Side-chain replacements in a minibinder against a CULT domain protein

The target was a CULT domain-containing protein from Rhodospirillales, and the starting design was a helical minibinder of 88 residues.

Target sequence: MLKDAEDTFVEDEVIDEESNELYCAACGHLVTRTDWRIAVDGAHEHTFFNPAGILFRVLSFKEAPGVVTAGEATTEFSWFDGHAWLIAYCEGCGIHLGWRFEGERVFFGLVKPKLTMIKPS

Starting design: QSIEEMMIKWFKNKKNVEKVIKKLEPLKDDEEVRKMLEKLKELLKSDDDSDKIIKKRFEQLRKIFKYAKENLSKEHPELIEYLYYIPN

This is the structural model for those sequences.
């Protein structure tokens, strides 16, 4: 009598939903993944002040396929020496999510409270 | 480092503020922006480097950003978006 084998197969195959995914907190669009986190200048998270008086908690990722960028890259006012930046927006709803940085490497700085691990329904 | 300490450090460096003033130049045709920029430039000429004067530079620049966002966004949508999200 084969007990429990059938239940084990079904649960393992069905329940393994993504726990690494990060979504736009405003619209639920898939933006990036936690396993794409990187450290830049020694940290994954940085707190920055900008000239408009806005404080940003910025998480660094090597990839963020759920964003679109606008404008031309510029090195002016960059938080990361040697990197140009472009403003990055949610591809799903168009809100500001952060920046794409371009230098020795390309990475994305995304605003922590604008991301959620909570899957859209 | 506290938010106030970061603000003081940034606005104490007059070159930082001058770079932002330069980016605001396309808005000078507006009389209110011109007046507010003149006031900011006077705050930069002060020999007084006290935290009080440095905080006034911050407050004056915030007034300019707020005014421009509220009154000039239709005329200068890309510039004002850029200015609001300058990293540093």
């Amino acid at each position: 009598m084969l007990k429990d084998a059938e239940d084990t197969f079904v649960e393992d195959e069905v329940i393994d939903e993504e726990s690494n995914e990060l979504y736009c907190a405003a619209c639920g669009h898939l933006v990036t993944r936690t396993d794409w986190r990187i450290a830049v200048d020694g940290a994954h998270e940085h707190t920055f002040f900008n000239p408009a008086g806005i404080l940003f908690r910025v998480l660094s990722f090597k990839e963020a396929p759920g964003v679109v960028t606008a404008g031309e890259a510029t090195t002016e006012f960059s938080w990361f020496d040697g990197h140009a930046w472009l403003i990055a927006y949610c591809e799903g709803c168009g809100i500001h999510l952060g920046w794409r940085f371009e230098g020795e490497r390309v990475f994305f700085g995304l605003v922590k409270p604008k991301l959620t691990m909570i899957k859209p329904s | 480092q506290s938010i106030e300490e970061m603000m003081i450090k940034w606005f104490k460096n007059k070159k930082n503020v001058e770079k932002v003033i330069k980016k605001l130049e396309p808005l000078k045709d507006d009389e209110e922006v011109r007046k507010m920029l003149e006031k900011l430039k006077e705050l930069l000429k002060s020999d007084d480097d006290s935290d009080k004067i440095i905080k006034k530079r911050f407050e004056q620049l915030r007034k300019i950003f707020k005014y421009a966002k509220e009154n000039l966004s239709k005329e200068h949508p890309e510039l004002i978006e850029y200015l609001y999200y300058i990293p540093n």

None of these binders was made or assayed; all structures and binding effects are computed predictions.

The binder's first, second and fourth helices lay against the target's Phe49, Pro51, Phe77 and their neighbors. Its fifth helix and C-terminal tail ran along the target's Asn50 and an aromatic cluster that included Trp79, Trp85 and Trp99. Each mutant was built on the best design so far and compared with it.

1. The first replacement was tyrosine 85 to glutamate. This tyrosine, in the fifth helix, had packed against the target's Phe56, Ile87 and His96, with a backbone hydrogen bond to Trp99. The mutant was predicted to bind more loosely than the starting design and was set aside. Glutamate kept the other contacts but lost Phe56, and a few new contacts elsewhere did not compensate. A charged carboxylate was probably a poor substitute for a ring on this largely nonpolar patch.

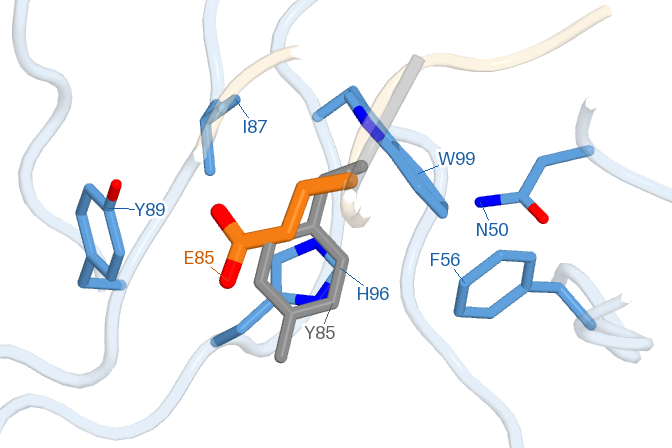
Binder tyrosine 85 to glutamate near target Phe56, Ile87, His96 and Trp99, with the old side chain gray, the new one orange and target residues blue. Dashes in these pictures mark polar contacts in a single prediction; only those that persist from model to model count as bonds in the text.

2. Lysine 23 to leucine was combined with tyrosine 82 to arginine. The lysine, in the second helix, had formed a salt bridge with target Glu76 and rested on Phe77, while the tyrosine, in the fifth helix, lay against target Trp85. After these replacements, the binder was expected to bind much as before, and neither was kept. Leucine retained Phe77 without the salt bridge, and arginine touched both Trp85 and Ile87 of the target. A loss and a gain may have canceled, or both changes may have mattered little.

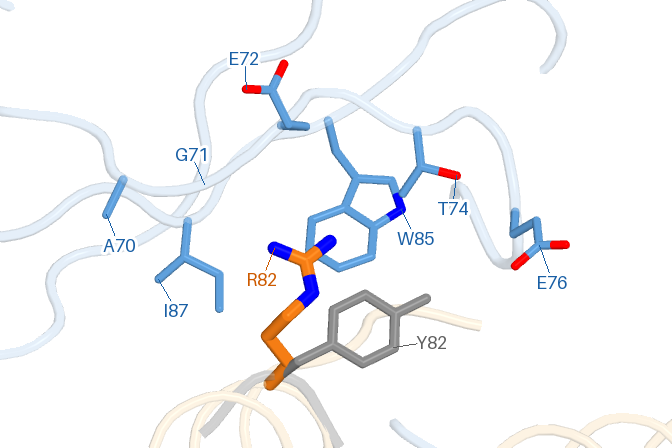
Binder tyrosine 82 to arginine beside target Glu72, Glu76, Trp85 and Ile87.

3. In the tail, the mutant changed proline 87 to valine. The proline had nestled among the target's Phe77, Trp79, Trp85 and Trp99. Predicted affinity turned out far lower, and the proline stayed. The mutant could not be placed reliably on the target, so its contacts were unknown. Proline's compact ring stacks well on aromatic faces and restricts the backbone, and valine may have failed in either role.

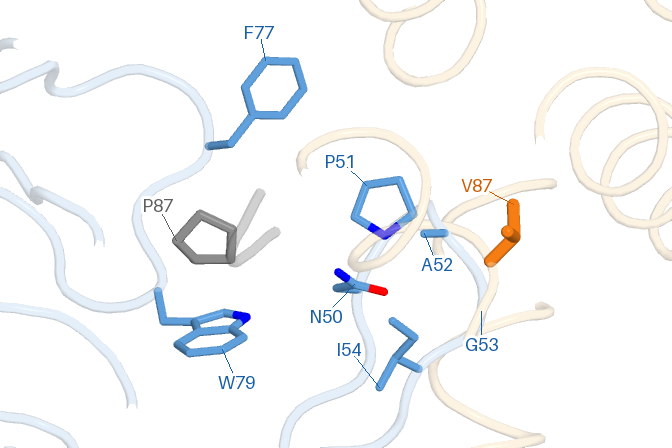
Binder proline 87 to valine, laid onto the earlier design's pose, near target Asn50, Phe77 and Trp79.

4. Methionine 7 to phenylalanine came together with lysine 23 to methionine. Met7, in the first helix, had touched target Phe49, and Lys23 had engaged target Glu76 and Phe77. With both introduced, modelled binding weakened, so the pair was dropped. The new side chains kept the contacts with Phe49 and Phe77, but the salt bridge was gone. Its loss was a plausible cause, although this mutant could not separate the replacements, and mutant 2 had lost the same bridge at no net cost.

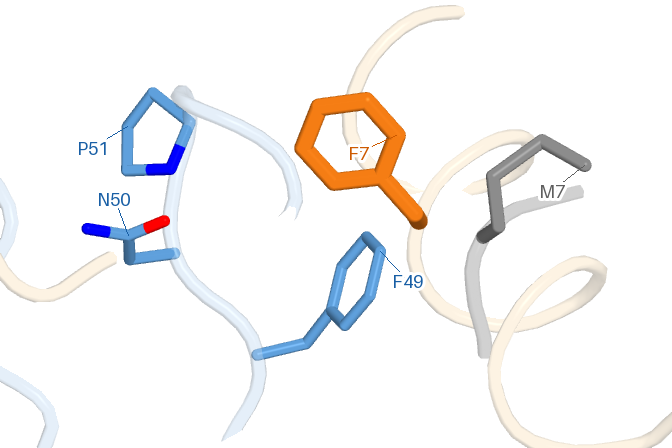
Binder methionine 7 to phenylalanine beside target Phe49, Asn50 and Pro51.

5. The next replacement was lysine 9 to arginine, at a first-helix position with no lasting hold on the target. For predicted binding, it was neutral, and it was not adopted. Arginine made no steady contact either, though binder Tyr84 picked up target Ala52. Exchanging positive residues away from the interface presumably changed little that the target could sense.

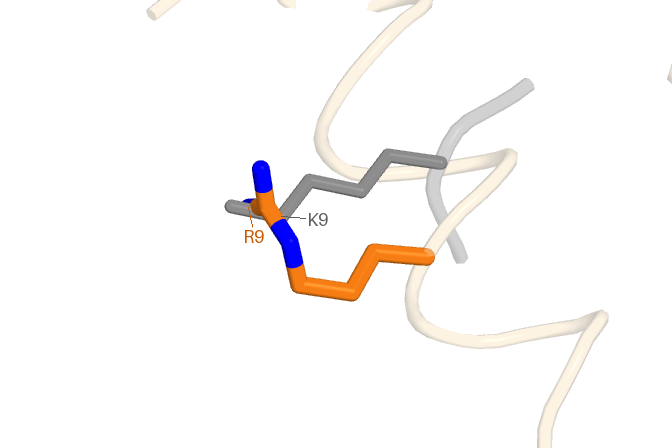
Binder lysine 9 to arginine, with no target residue close enough to be drawn.

6. This mutant changed isoleucine 86 to methionine in the tail. The isoleucine had packed against target Pro51 and Phe77, and its backbone hydrogen-bonded to Asn50. The mutant was predicted to bind far more tightly and became the best design so far. Methionine preserved these contacts and also reached target Trp85. Elsewhere, binder Trp10 gained target Phe77, and binder Pro87 gained target Ser78. The flexible, unbranched chain probably fitted between the target's rings better than isoleucine, which branches next to the backbone.

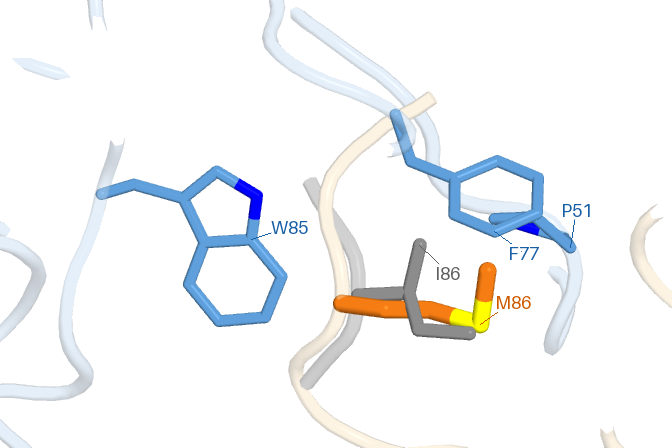
Binder isoleucine 86 to methionine among target Pro51, Phe77 and Trp85.

7. Glutamate 81 to leucine was paired with proline 87 to isoleucine. The glutamate, in the fifth helix, had touched and hydrogen-bonded to target Tyr89, while the proline sat against target Ser78, Trp79, Trp85 and Trp99. After these replacements, the binder was expected to bind far more loosely, and both were discarded. No dependable bound arrangement emerged. Given mutant 3, losing proline may have been enough, but leucine's inability to hydrogen-bond through its side chain could have contributed.

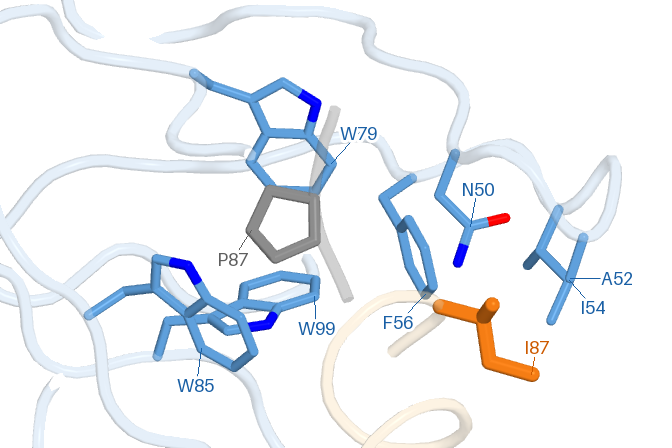
Binder proline 87 to isoleucine, laid onto the earlier design's pose, near target Trp79, Trp85 and Trp99.

8. Phenylalanine 58 to alanine accompanied tyrosine 82 to arginine. In the best design so far, Phe58 of the fourth helix rested on target Gly53, and Tyr82 lay on target Trp85 while hydrogen-bonding to Glu76. Computed affinity turned out higher, and both replacements were carried forward. Alanine had no steady target contact. Arginine kept Trp85, added target Ile87 and exchanged the Glu76 bond for one to the backbone of Glu72. Its long chain and positive tip may have suited this aromatic surface beside an acidic loop, but neither replacement could be credited alone.

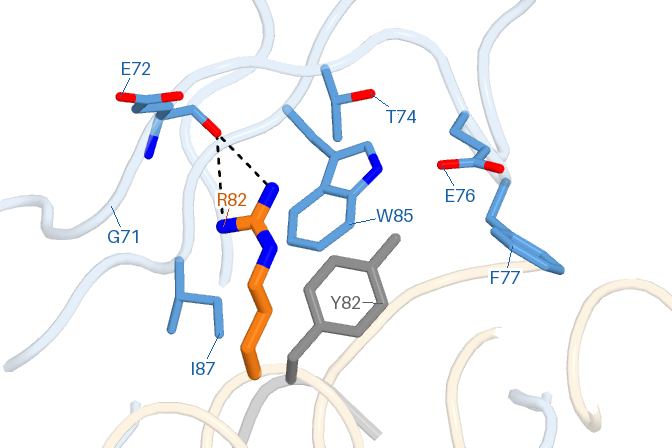
Binder tyrosine 82 to arginine beside target Glu72, Glu76, Trp85 and Ile87.

9. In the loop after the first helix, the replacement was asparagine 13 to threonine. The asparagine had made no persistent target contact. With threonine introduced, predicted binding stayed about the same, and asparagine was retained. Threonine also stayed clear of the target, which probably explained the result. Binder Leu61 lost its contact with target Pro51 at no evident cost.

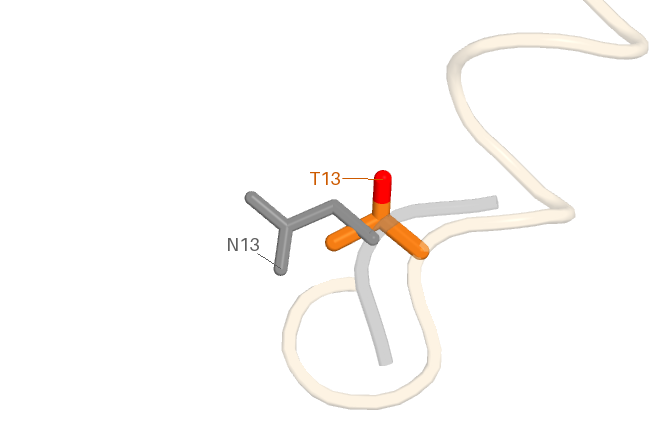
Binder asparagine 13 to threonine, with no target residue near enough to show.

10. Lysine 9 to arginine was tried again, now with Ala58, Arg82 and Met86 present. The lysine still lay away from the interface. For modelled binding, the replacement was neutral and was not kept. Arginine again found no steady partner, suggesting that this position had little part in recognition.

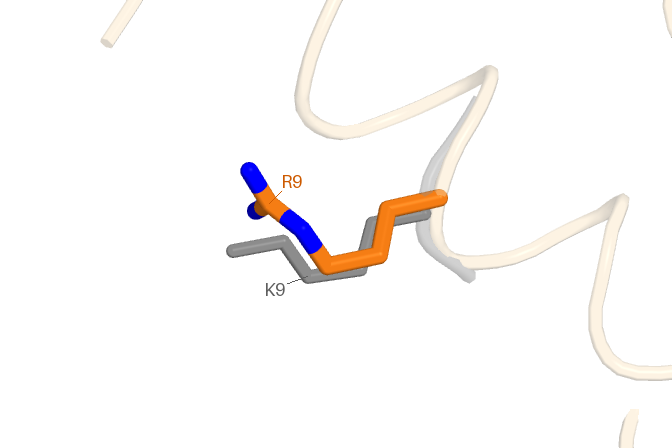
Binder lysine 9 to arginine, with no target residue within drawing range.

11. This mutant carried methionine 7 to phenylalanine alone. The methionine had leaned on target Phe49. The mutant was predicted to be on par with the best design so far, so methionine remained. Phenylalanine touched the same residue, while binder Tyr84 lost target Ala52. Either hydrophobic side chain seemed adequate here. This pointed toward the Lys23 replacement as the liability in mutant 4, although the parent designs differed.

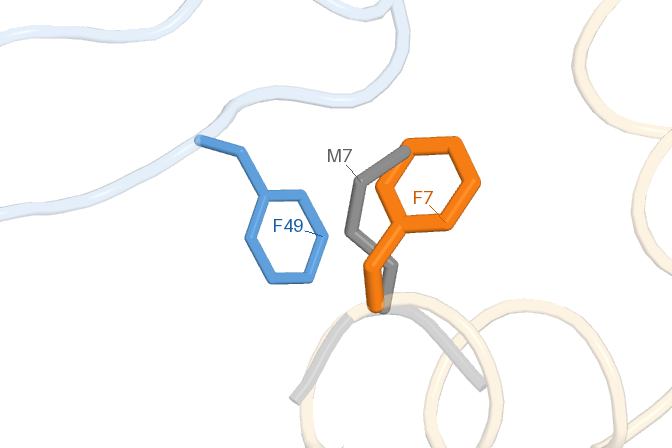
Binder methionine 7 to phenylalanine against target Phe49.

12. At the C-terminus, the replacement was asparagine 88 to tyrosine. The asparagine had packed against target Phe49, Asn50 and Pro51. It had also hydrogen-bonded to Trp79 and the Phe49 backbone, and shared a backbone-to-backbone bond with Phe77. After the replacement, the binder was expected to bind far more weakly, and the mutant was rejected. Tyrosine touched Asn50, Pro51 and Phe77 but made none of those hydrogen bonds. Contacts shifted elsewhere too, with binder Val20 losing target Pro51 and binder Lys23 losing target Phe77. The bulky ring probably could not fit where the small amide had anchored the tail.

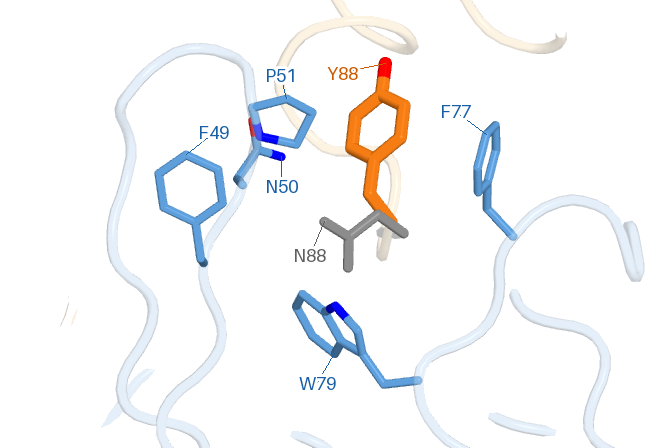
Binder asparagine 88 to tyrosine among target Phe49, Asn50, Pro51, Phe77 and Trp79.

13. The next mutant changed alanine 58 to leucine. The alanine had had no stable contact with the target. Predicted affinity turned out higher, and this became the best design so far. Leucine only grazed target Gly53, but binder Arg62 gained a hydrogen bond to that glycine's backbone. Binder Ile3 and Phe11 also gained target Phe49 and Pro51, respectively, while binder Leu61 and Tyr84 lost contacts. The benefit was probably indirect, with a medium-sized hydrophobic side chain helping the helices settle against the target.

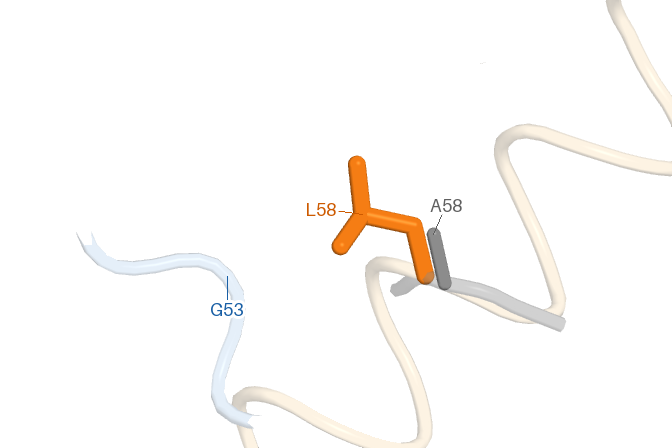
Binder alanine 58 to leucine near target Gly53.

14. This mutant changed tyrosine 85 to tryptophan. The tyrosine had still packed on target Phe56, Ile87 and His96, with its backbone bonded to Trp99. With tryptophan introduced, computed binding stayed about the same, and tyrosine was kept. The larger ring reproduced all these contacts and added none. Together with mutant 1, this suggested that the patch favored an aromatic residue but did not reward extra size.

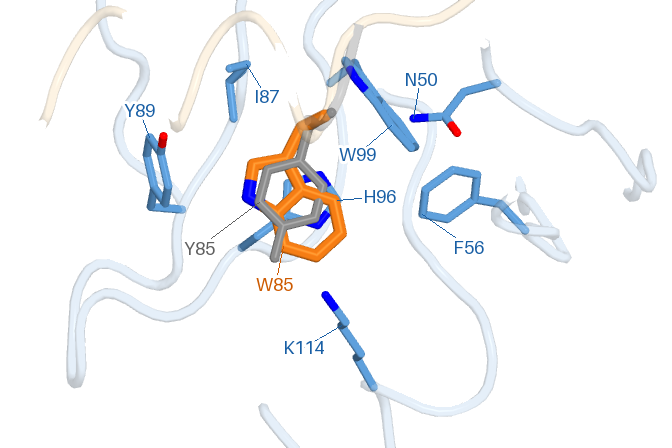
Binder tyrosine 85 to tryptophan beside target Phe56, Ile87, His96 and Trp99.

15. The next replacement was methionine 86 to leucine. The methionine had lain against target Pro51, Phe77 and Trp85, with a backbone hydrogen bond to Asn50. For predicted binding, the replacement was strongly detrimental, and methionine stayed. Leucine kept the same partners, though neighboring binder Tyr85 lost target Ile87. The contacts hardly explained so large a drop, but a branched side chain may have fitted the space less well.

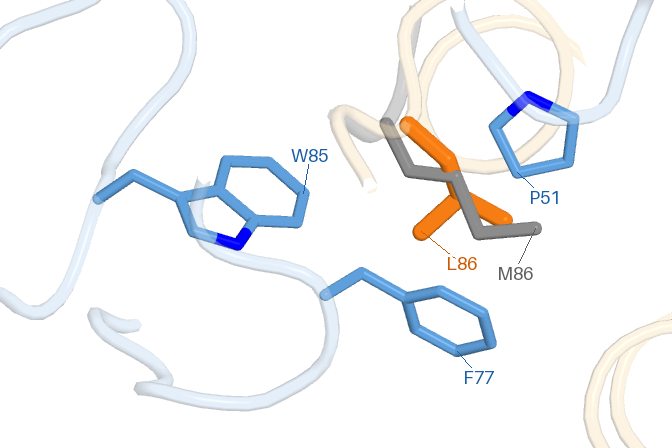
Binder methionine 86 to leucine among target Pro51, Phe77 and Trp85.

16. Another mutant changed methionine 86 to phenylalanine, at the same site between target Pro51, Phe77 and Trp85. It was predicted to bind far more loosely than the best design so far and was not kept. The ring touched the same residues and the backbone bond to Asn50 survived, so the contacts gave no explanation. As with isoleucine and leucine, shape probably mattered more than hydrophobicity alone.

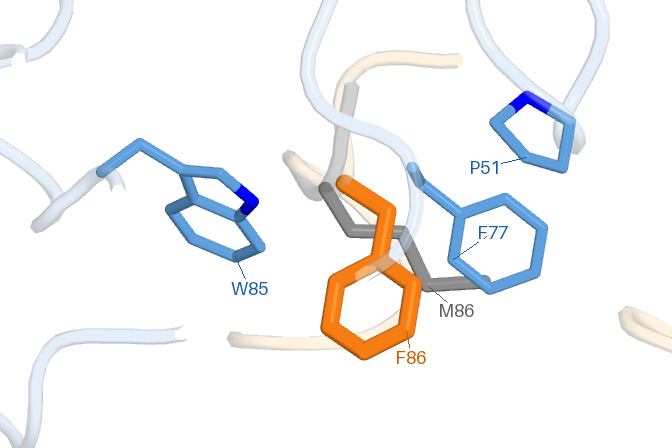
Binder methionine 86 to phenylalanine among target Pro51, Phe77 and Trp85.

The best design overall was mutant 13, which differed from the start by phenylalanine 58 to leucine, tyrosine 82 to arginine and isoleucine 86 to methionine. It was predicted to bind far better than the starting design, with a confidently modelled interface.

Final design: QSIEEMMIKWFKNKKNVEKVIKKLEPLKDDEEVRKMLEKLKELLKSDDDSDKIIKKRLEQLRKIFKYAKENLSKEHPELIERLYYMPN

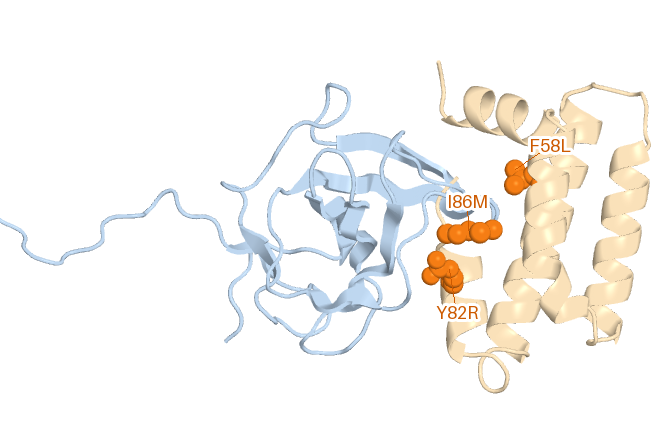
The whole final complex, with the target pale blue, the binder pale orange and the side chains that differ from the start as orange spheres.

Against this target, the predictions favored an interface carried by a closely fitted binder tail. It needed a slender, flexible methionine at position 86 between target Pro51, Phe77 and Trp85, a proline at 87 against the target's tryptophans, and a small hydrogen-bonding asparagine at 88. Just before the tail, position 85 suited an aromatic ring against target Phe56.

Around this core, the predictions favored leucine over alanine at binder position 58 and accepted methionine or phenylalanine at 7. Arg82 and the Lys23 salt bridge to target Glu76 had weaker support, since neither position was changed alone. Conservative replacements at 9 and 13 offered nothing. The choices to avoid were glutamate at 85, branched or aromatic side chains at 86, branched substitutes for Pro87 and a bulky ring at 88.